# Minibinder substitutions against a bacterial PIN domain nuclease

The target was a bacterial PIN domain nuclease.

Target sequence: MRLLDSNILIYSQLSEYAYLRPFIFDQDSAVSKITQLEVLGFHRLNDEARQYFVSCFQFINLIEINNSIIDRAILLRQQRKMSLGDAIIAATALCYNATIITRNVKDFAEIAHLNVITPFIVNC

Starting binder: MSVEELLEEFRRIVAENPDDDEIAAKIAEAADRMMPDYEVTMDVPLPKDEDGELIVFINFRNLSSSSSSSGSDFLLALQIDKGRLEARVKRV

Predicted complex (target, then binder):
């Protein structure tokens, strides 16, 4: 299972990041409800972008935030400073044994048993 | 009619029309023709550009369903680029 963060979806709307779209539409890909909130709740979201993201969230497997995820996120935040969003993403990945697909690998780098990768191509 | 037969027809249409600006319309027509028991709705959310990939979402809802939910029976995500089609299926 691949757990996608918000930046994967946001950048995928741009033609230069079209290489991200196979990750998004793969049957093994999932998103958290917290990612739906972050993306669709953005106050500067234009109608074209909103339409694209709504279609993405209808297609991609959507993971609810259940009690097991919250319990794990509580433990993570007790051990280190984390935003609520990052704690939920990390907890979800641990509960599902998923790999986090993110632009910002550093945000998750010190969490034990967590697999984190970036699909972004950087200039050589 | 199976989803796989539907996708094979889409691949044929895309391969035979690699430079067609109306490819989404051809796919919509084929979906309606091949799946008469379904309500077919199509979304092309990103603007076309000359060198860009076309993203098409197609929702299939059984016409005999009395459900008023936002649910589709299944969804297709199509990526179309110069006669090539990548397709993903989600069953709801």
């Amino acid at each position: 299972m691949r757990l996608l963060d918000s930046n994967i979806l946001i950048y995928s709307q741009l033609s230069e990041y079209a290489y991200l779209r196979p990750f998004i539409f793969d049957q093994d890909s999932a998103v958290s409800k917290i990612t739906q909130l972050e993306v669709l709740g953005f106050h500067r979201l234009n109608d074209e972008a909103r339409q694209y993201f709504v279609s993405c969230f209808q297609f991609i497997n959507l993971i609810e935030i259940n009690n097991s995820i919250i319990d794990r996120a509580i433990l993570l935040r007790q051990q280190r400073k984390m935003s609520l969003g990052d704690a939920i993403i990390a907890a979800t990945a641990l509960c599902y044994n998923a790999t986090i697909i993110t632009r910002n690998v550093k945000d998750f780098a010190e969490i034990a048993h967590l697999n984190v990768i970036t699909p972004f191509i950087v200039n050589c | 009619m199976s989803v796989e037969e539907l996708l094979e027809e889409f691949r044929r249409i895309v391969a035979e029309n690699p430079d067609d600006d109306e490819i989404a319309a051809k796919i919509a027509e084929a979906a309606d023709r091949m799946m008469p028991d379904y309500e077919v709705t199509m979304d092309v959310p990103l603007p076309k550009d000359e060198d860009g990939e076309l993203i098409v979402f197609i929702n299939f809802r059984n016409l005999s369903s009395s459900s008023s939910s936002s649910g589709s029976d299944f969804l297709l995500a199509l990526q179309i680029d110069k006669g090539r089609l990548e397709a993903r299926v989600k069953r709801v």

All structures and binding changes described here were predicted by computation, not observed in experiments.

## Round 1: Q79M

Making Q79M in the binder's third strand raised predicted binding. Glutamine had rested against target F25, whereas methionine also reached R21 and P22, probably because its flexible, nonpolar chain suited the rings and the arginine stem. The pose shifted, and the backbone of binder E53 gained a hydrogen bond to target R21. This design became the template, the best so far and the basis for further substitutions.

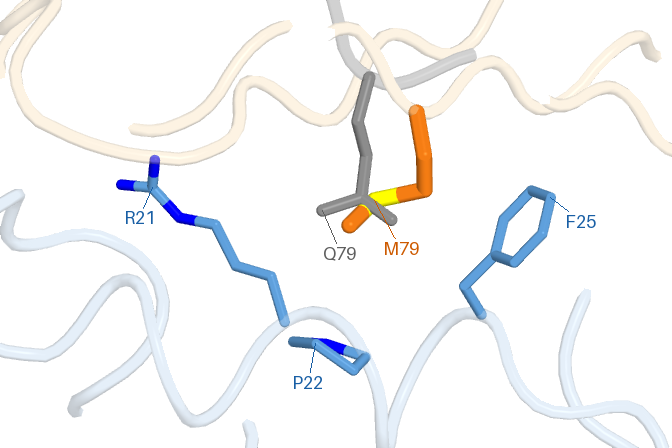
Q79M beside target R21, P22 and F25, with the old side chain in gray, the new one in orange and target residues in blue. Only one of the repeated predictions is pictured each time, with dashes for its possible hydrogen bonds; the description keeps to bonds found in a majority of the models.

## Round 2: L46M and A77S

Modelling L46M with A77S suggested far poorer binding, and the pair was dropped. Binder L46, in a loop, had grazed target Q13 and L14, while A77 in the third strand had lain against F25 and F59. The variant could not be placed reliably. A hydroxyl beside those aromatic rings may have been costly, but neither substitution was tested alone.

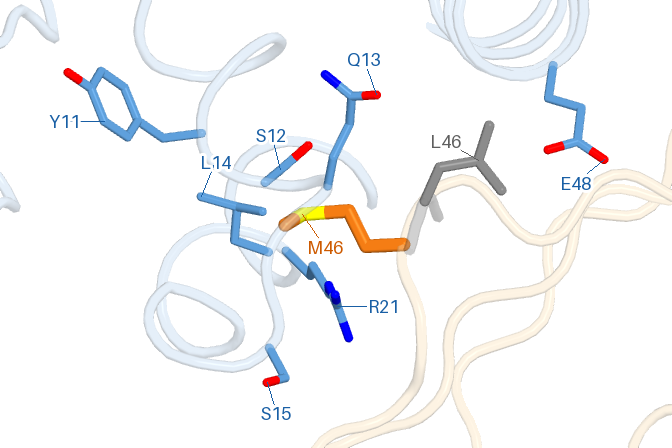
L46M, overlaid on the earlier design's pose, near target Q13, L14 and their neighbours.

## Round 3: A77V

The predicted outcome for A77V, compared with the template, was a gain. Valine met the same target residues as alanine, F25 and F59, and plausibly filled the space beside them better. Its branched side chain also suits a strand. The pose shifted, bringing binder L46 against target Q13 and Y52, and A77V joined the template.

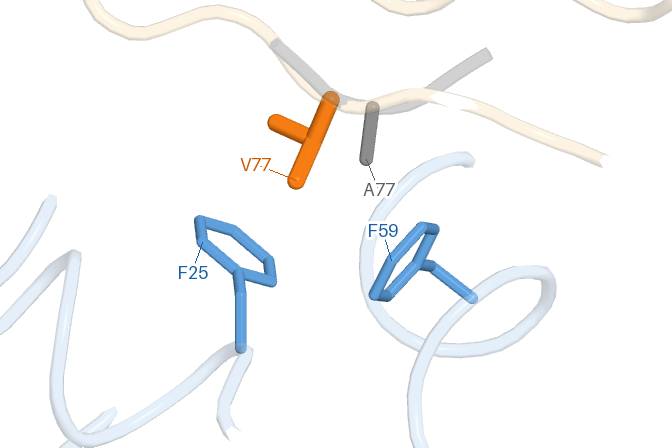
A77V with target F25 and F59.

## Round 4: L75M

With L75M in the third strand, predicted binding stayed about level. Leucine had contacted target F59, and methionine kept that contact while extending to Q58. Either nonpolar side chain seemed adequate, and the template kept leucine.

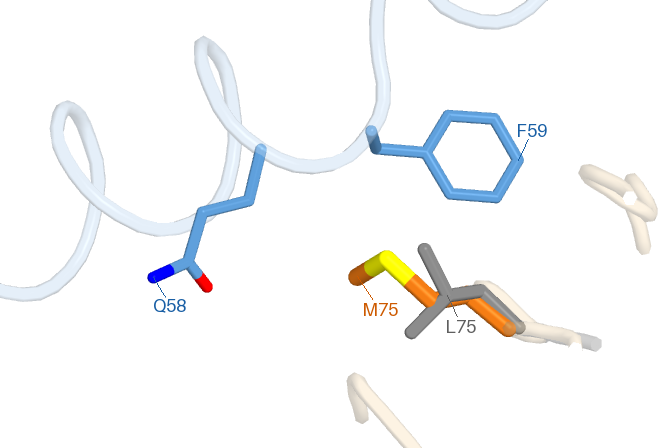
L75M with target Q58 and F59.

## Round 5: P45L

Modelling P45L pointed to weaker binding, so proline stayed. Both residues lay against target Q51 and Y52, but the neighbouring binder L46 lost its contacts with Q13 and Y52. Proline restricts the backbone, and it may have held this loop in a shape that presented L46 to the target.

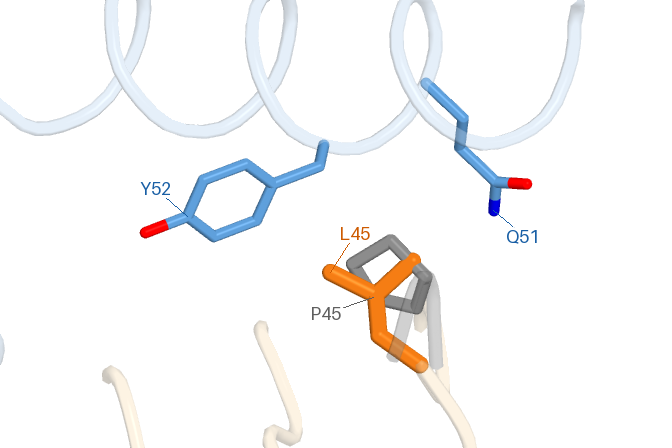
P45L with target Q51 and Y52.

## Round 6: L75M and K82G

Against the template, L75M with K82G was a predicted wash, and neither was kept. Methionine again added target Q58 to the contact with F59. Binder position 82, in a loop, had no lasting target contact as lysine or glycine. Since L75M alone had been neutral, K82G appeared to matter little.

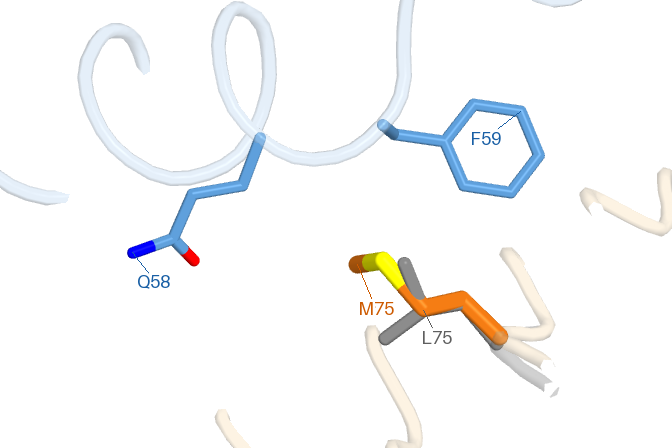
L75M, from the paired variant, beside target Q58 and F59.

## Round 7: N59K

Introducing N59K into the binder's second strand left predicted binding essentially unchanged. Neither asparagine nor lysine engaged the target steadily, so the added charge had no evident partner. Binder P47 gained contact with target E48 without clear benefit, and the template stood.

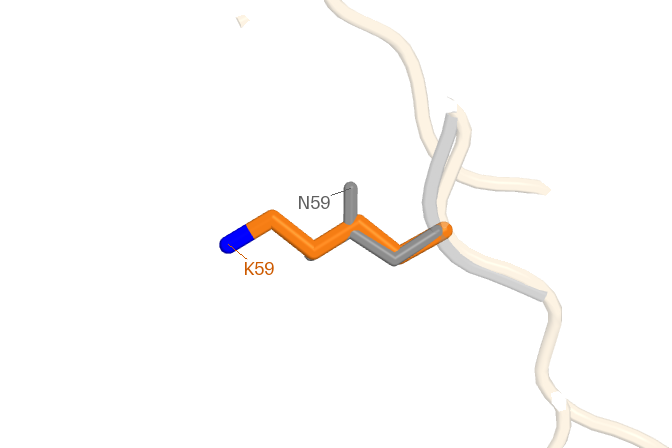
Binder N59K, with no target residue near enough to show.

## Round 8: M79Y

The computed result for M79Y suggested much weaker binding. Methionine had nestled against target R21 and P22, while the tyrosine variant had no dependable placement. A broad, rigid ring may not have fitted a site that accepted the slimmer glutamine and methionine. M79 was retained.

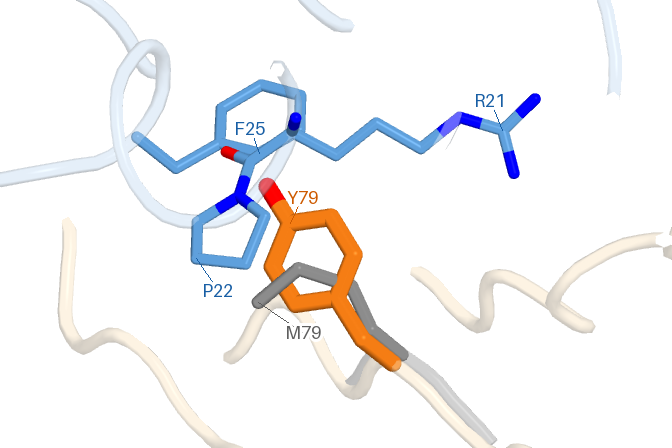
M79Y, overlaid on the earlier design's pose, beside target R21, P22 and F25.

## Round 9: L75Q

Relative to the template, L75Q brought a large predicted loss and was discarded. Leucine had contacted target F59, but with glutamine the binding arrangement was uncertain. Because the similarly sized methionine had been tolerated, the likely problem was a polar amide beside the aromatic ring.

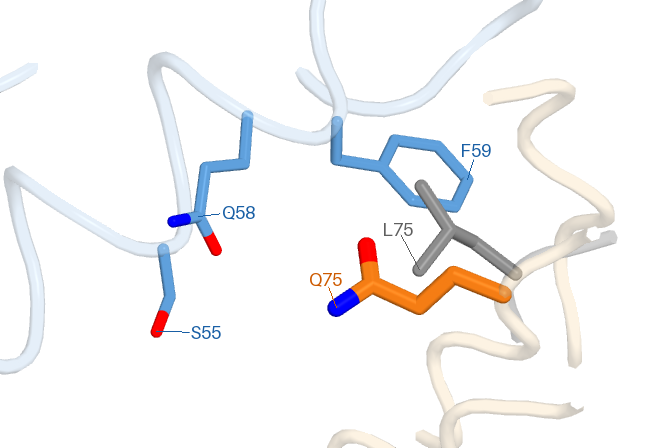
L75Q, overlaid on the earlier design's pose, near target S55, Q58 and F59.

## Round 10: L46S

Making L46S lowered predicted binding. Leucine had lain against target Q13 and Y52, whereas serine touched E48 instead. The small, polar side chain probably could not replace leucine's nonpolar surface against the tyrosine, and the template kept L46.

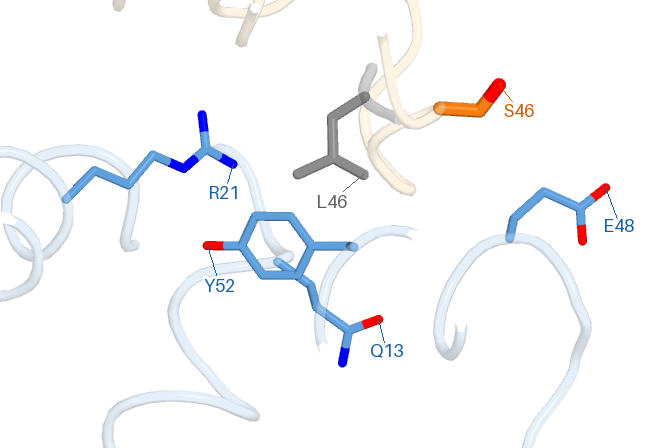
L46S among target Q13, R21, E48 and Y52.

## Round 11: F57I

Modelling F57I in the second strand indicated far poorer binding. Phenylalanine had spanned target F25, S55 and F59, and the isoleucine variant did not settle convincingly on the target. Nonpolar character alone was apparently insufficient, with the ring's reach and flat face likely needed. F57 stayed.

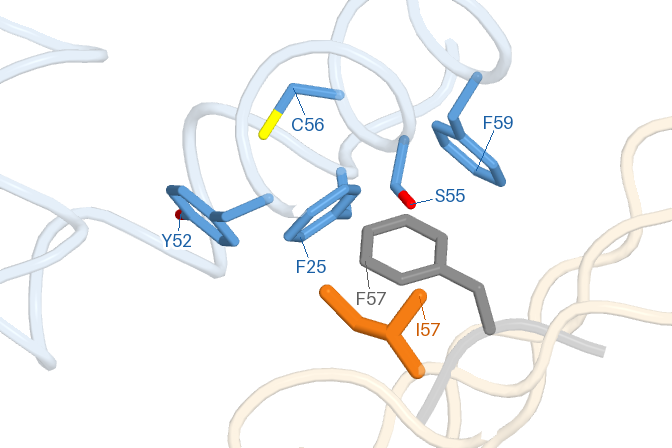
F57I among target F25, Y52, S55, C56 and F59.

## Round 12: E53Q and V92Q

The predicted outcome for E53Q with V92Q was a gain over the template. In a binder loop, E53 had formed a salt bridge with target R21. Glutamine replaced it with a hydrogen bond and also touched A18. Elsewhere, binder P47 met target E48, and binder D49 hydrogen-bonded to target S15.

Position 92, at the binder's C-terminus, had no steady target contact before or after. That made E53Q the more plausible contributor, perhaps because a neutral amide sat more easily beside alanine, but its effect was not isolated. Both substitutions entered the template.

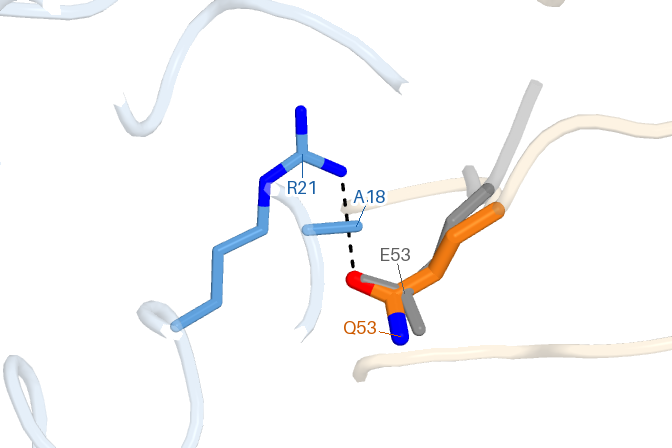
E53Q with target A18 and R21.

## Round 13: V89I

With V89I in the fourth strand, predicted binding held about steady. Valine and isoleucine each only brushed target F59, so the extra carbon seemed to add little useful contact. The template kept valine.

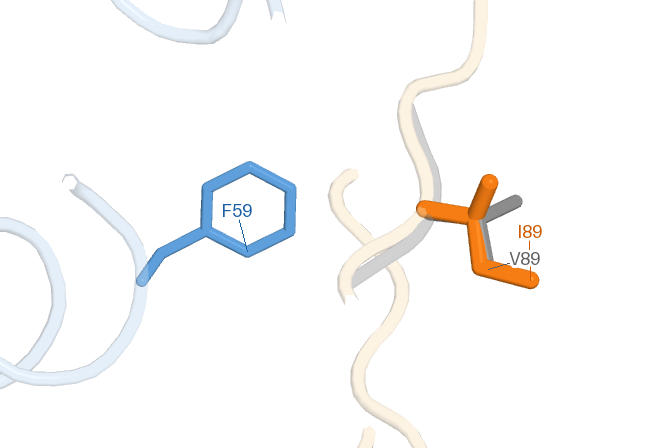
V89I near target F59.

## Round 14: D43N

Modelling D43N in the first strand suggested much poorer binding, and it was set aside. Asparagine preserved aspartate's hydrogen bond to target S55 and added contact with Q51. However, the pose shifted, and despite new contacts elsewhere, binder P45, P47 and Q53 lost target Q51, E48 and A18, respectively. The negative charge may have helped fix the orientation, although the contacts did not establish this.

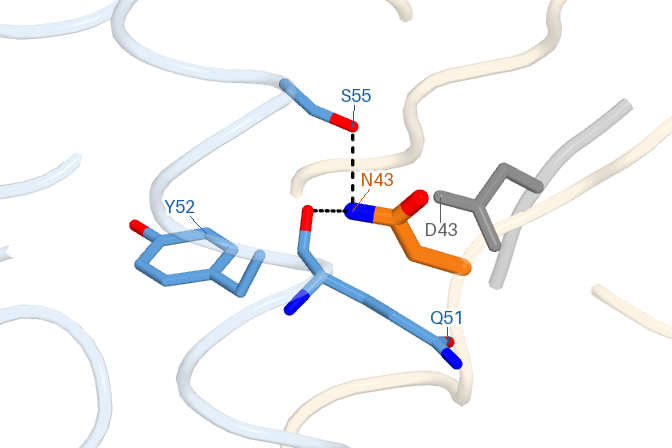
D43N with target Q51, Y52 and S55.

## Round 15: N62S

Compared with the template, N62S was a large predicted loss and was not kept. Neither residue at this second-strand position contacted the target steadily. The pose nevertheless moved, with binder L46 leaving target Q13 and Y52, and binder P45 trading Q51 for Q13 and R21. An indirect effect on the binder's shape was possible, but the contacts did not reveal the cause.

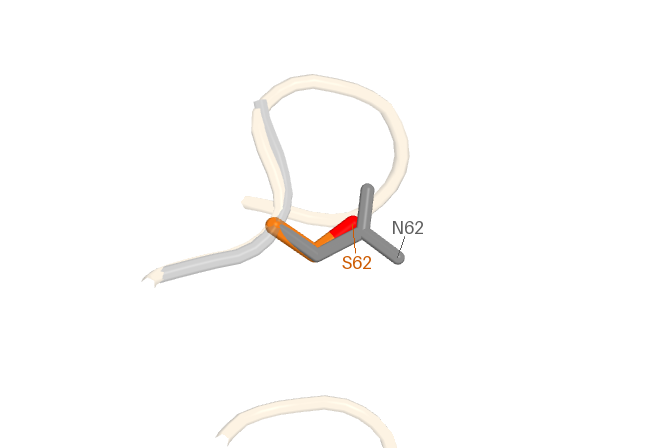
N62S, with the old binder overlaid on the new pose and no target residue near enough to show.

## Round 16: E86S

Making E86S in the fourth strand cut predicted binding sharply. Glutamate had leaned against target P22, whereas serine touched F25. Glutamate's length or charge may have mattered, but this small exchange of contacts did not explain so large a drop. E86 remained.

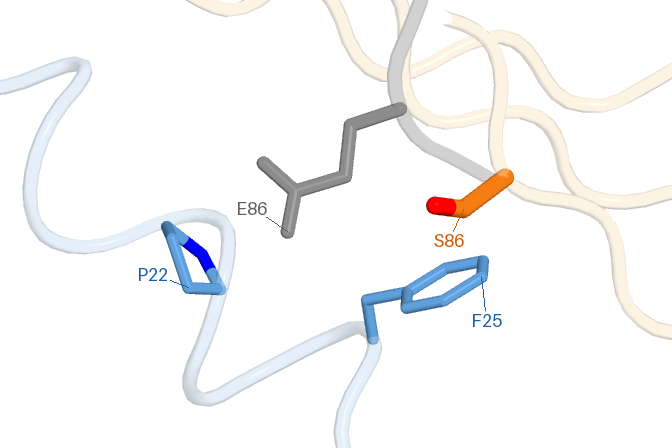
E86S with target P22 and F25.

## Round 17: P45L

Modelling P45L on the updated template again suggested poorer binding. Leucine preserved proline's contacts with target Q51 and Y52, but binder L46 lost Q13 and Y52, and binder P47 lost E48. This supported the inference that proline organized the loop, and it was retained.

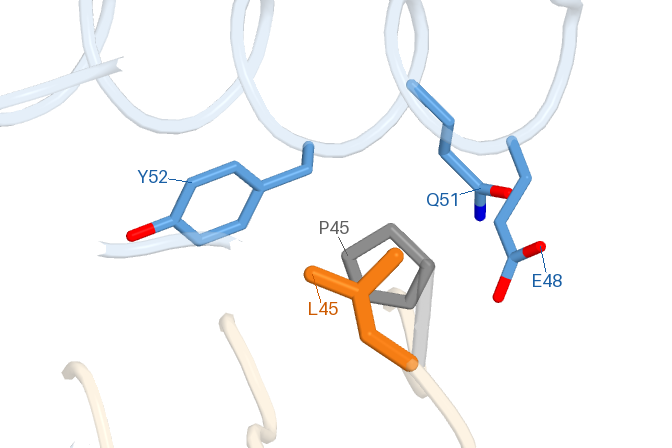
P45L with target E48, Q51 and Y52.

## Round 18: P45L and K90R

The predicted outcome for P45L with K90R was a loss against the template. In the fourth strand, arginine kept lysine's contact with target F59 and its hydrogen bonds to the Q58 and F59 backbone, adding a hydrogen bond to N61. Leucine still met target Q51 and Y52, but binder L46 again lost Q13 and Y52, and binder D43 lost its bond to S55. K90R did not rescue P45L and was never tested alone. Neither was kept.

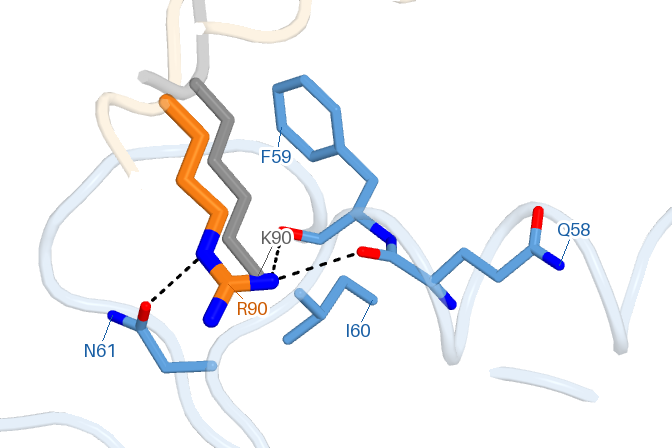
K90R with target Q58, F59, I60 and N61.

## The final design

The best design was the template from round 12, carrying E53Q, A77V, M79 in place of Q79, and V92Q. It was predicted to bind far better than the starting binder, and its interface was modelled with confidence.

Final binder: MSVEELLEEFRRIVAENPDDDEIAAKIAEAADRMMPDYEVTMDVPLPKDEDGQLIVFINFRNLSSSSSSSGSDFLLVLMIDKGRLEARVKRQ

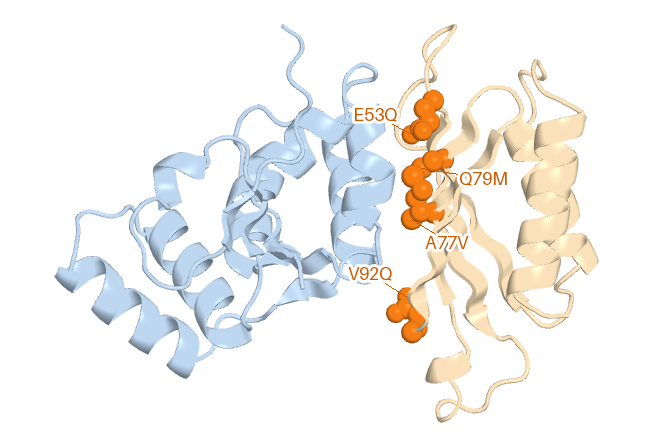
The final complex, with the target in pale blue, the binder in pale orange and side chains that differ from the start as orange spheres.

## What this target wants from a binder

The predictions favored nonpolar cover over target F25 and F59, supplied by the binder's strands: an aromatic ring at 57, valine at 77, and leucine or methionine at 75. Binder I55 and R88 also lay against this patch. Beside target R21 and P22, flexible methionine at binder position 79 did best. Around target Q13, Q51 and Y52, the preferred loop had proline at 45 followed by leucine at 46.

Hydrogen bonds completed the modelled interface, from binder D43 to target S55, D49 to S15, Q53 to R21, R88 to the P22 backbone, and K90 to the Q58 and F59 backbone. Glutamine at 53 was favored only as tested, together with V92Q.

The predictions argued against polar replacements at binder positions 46 and 75, tyrosine at 79, isoleucine at 57 and leucine at 45. They also favored leaving D43, N62 and E86 alone, since modest substitutions there carried large predicted costs, even where the residue made no steady contact with the target.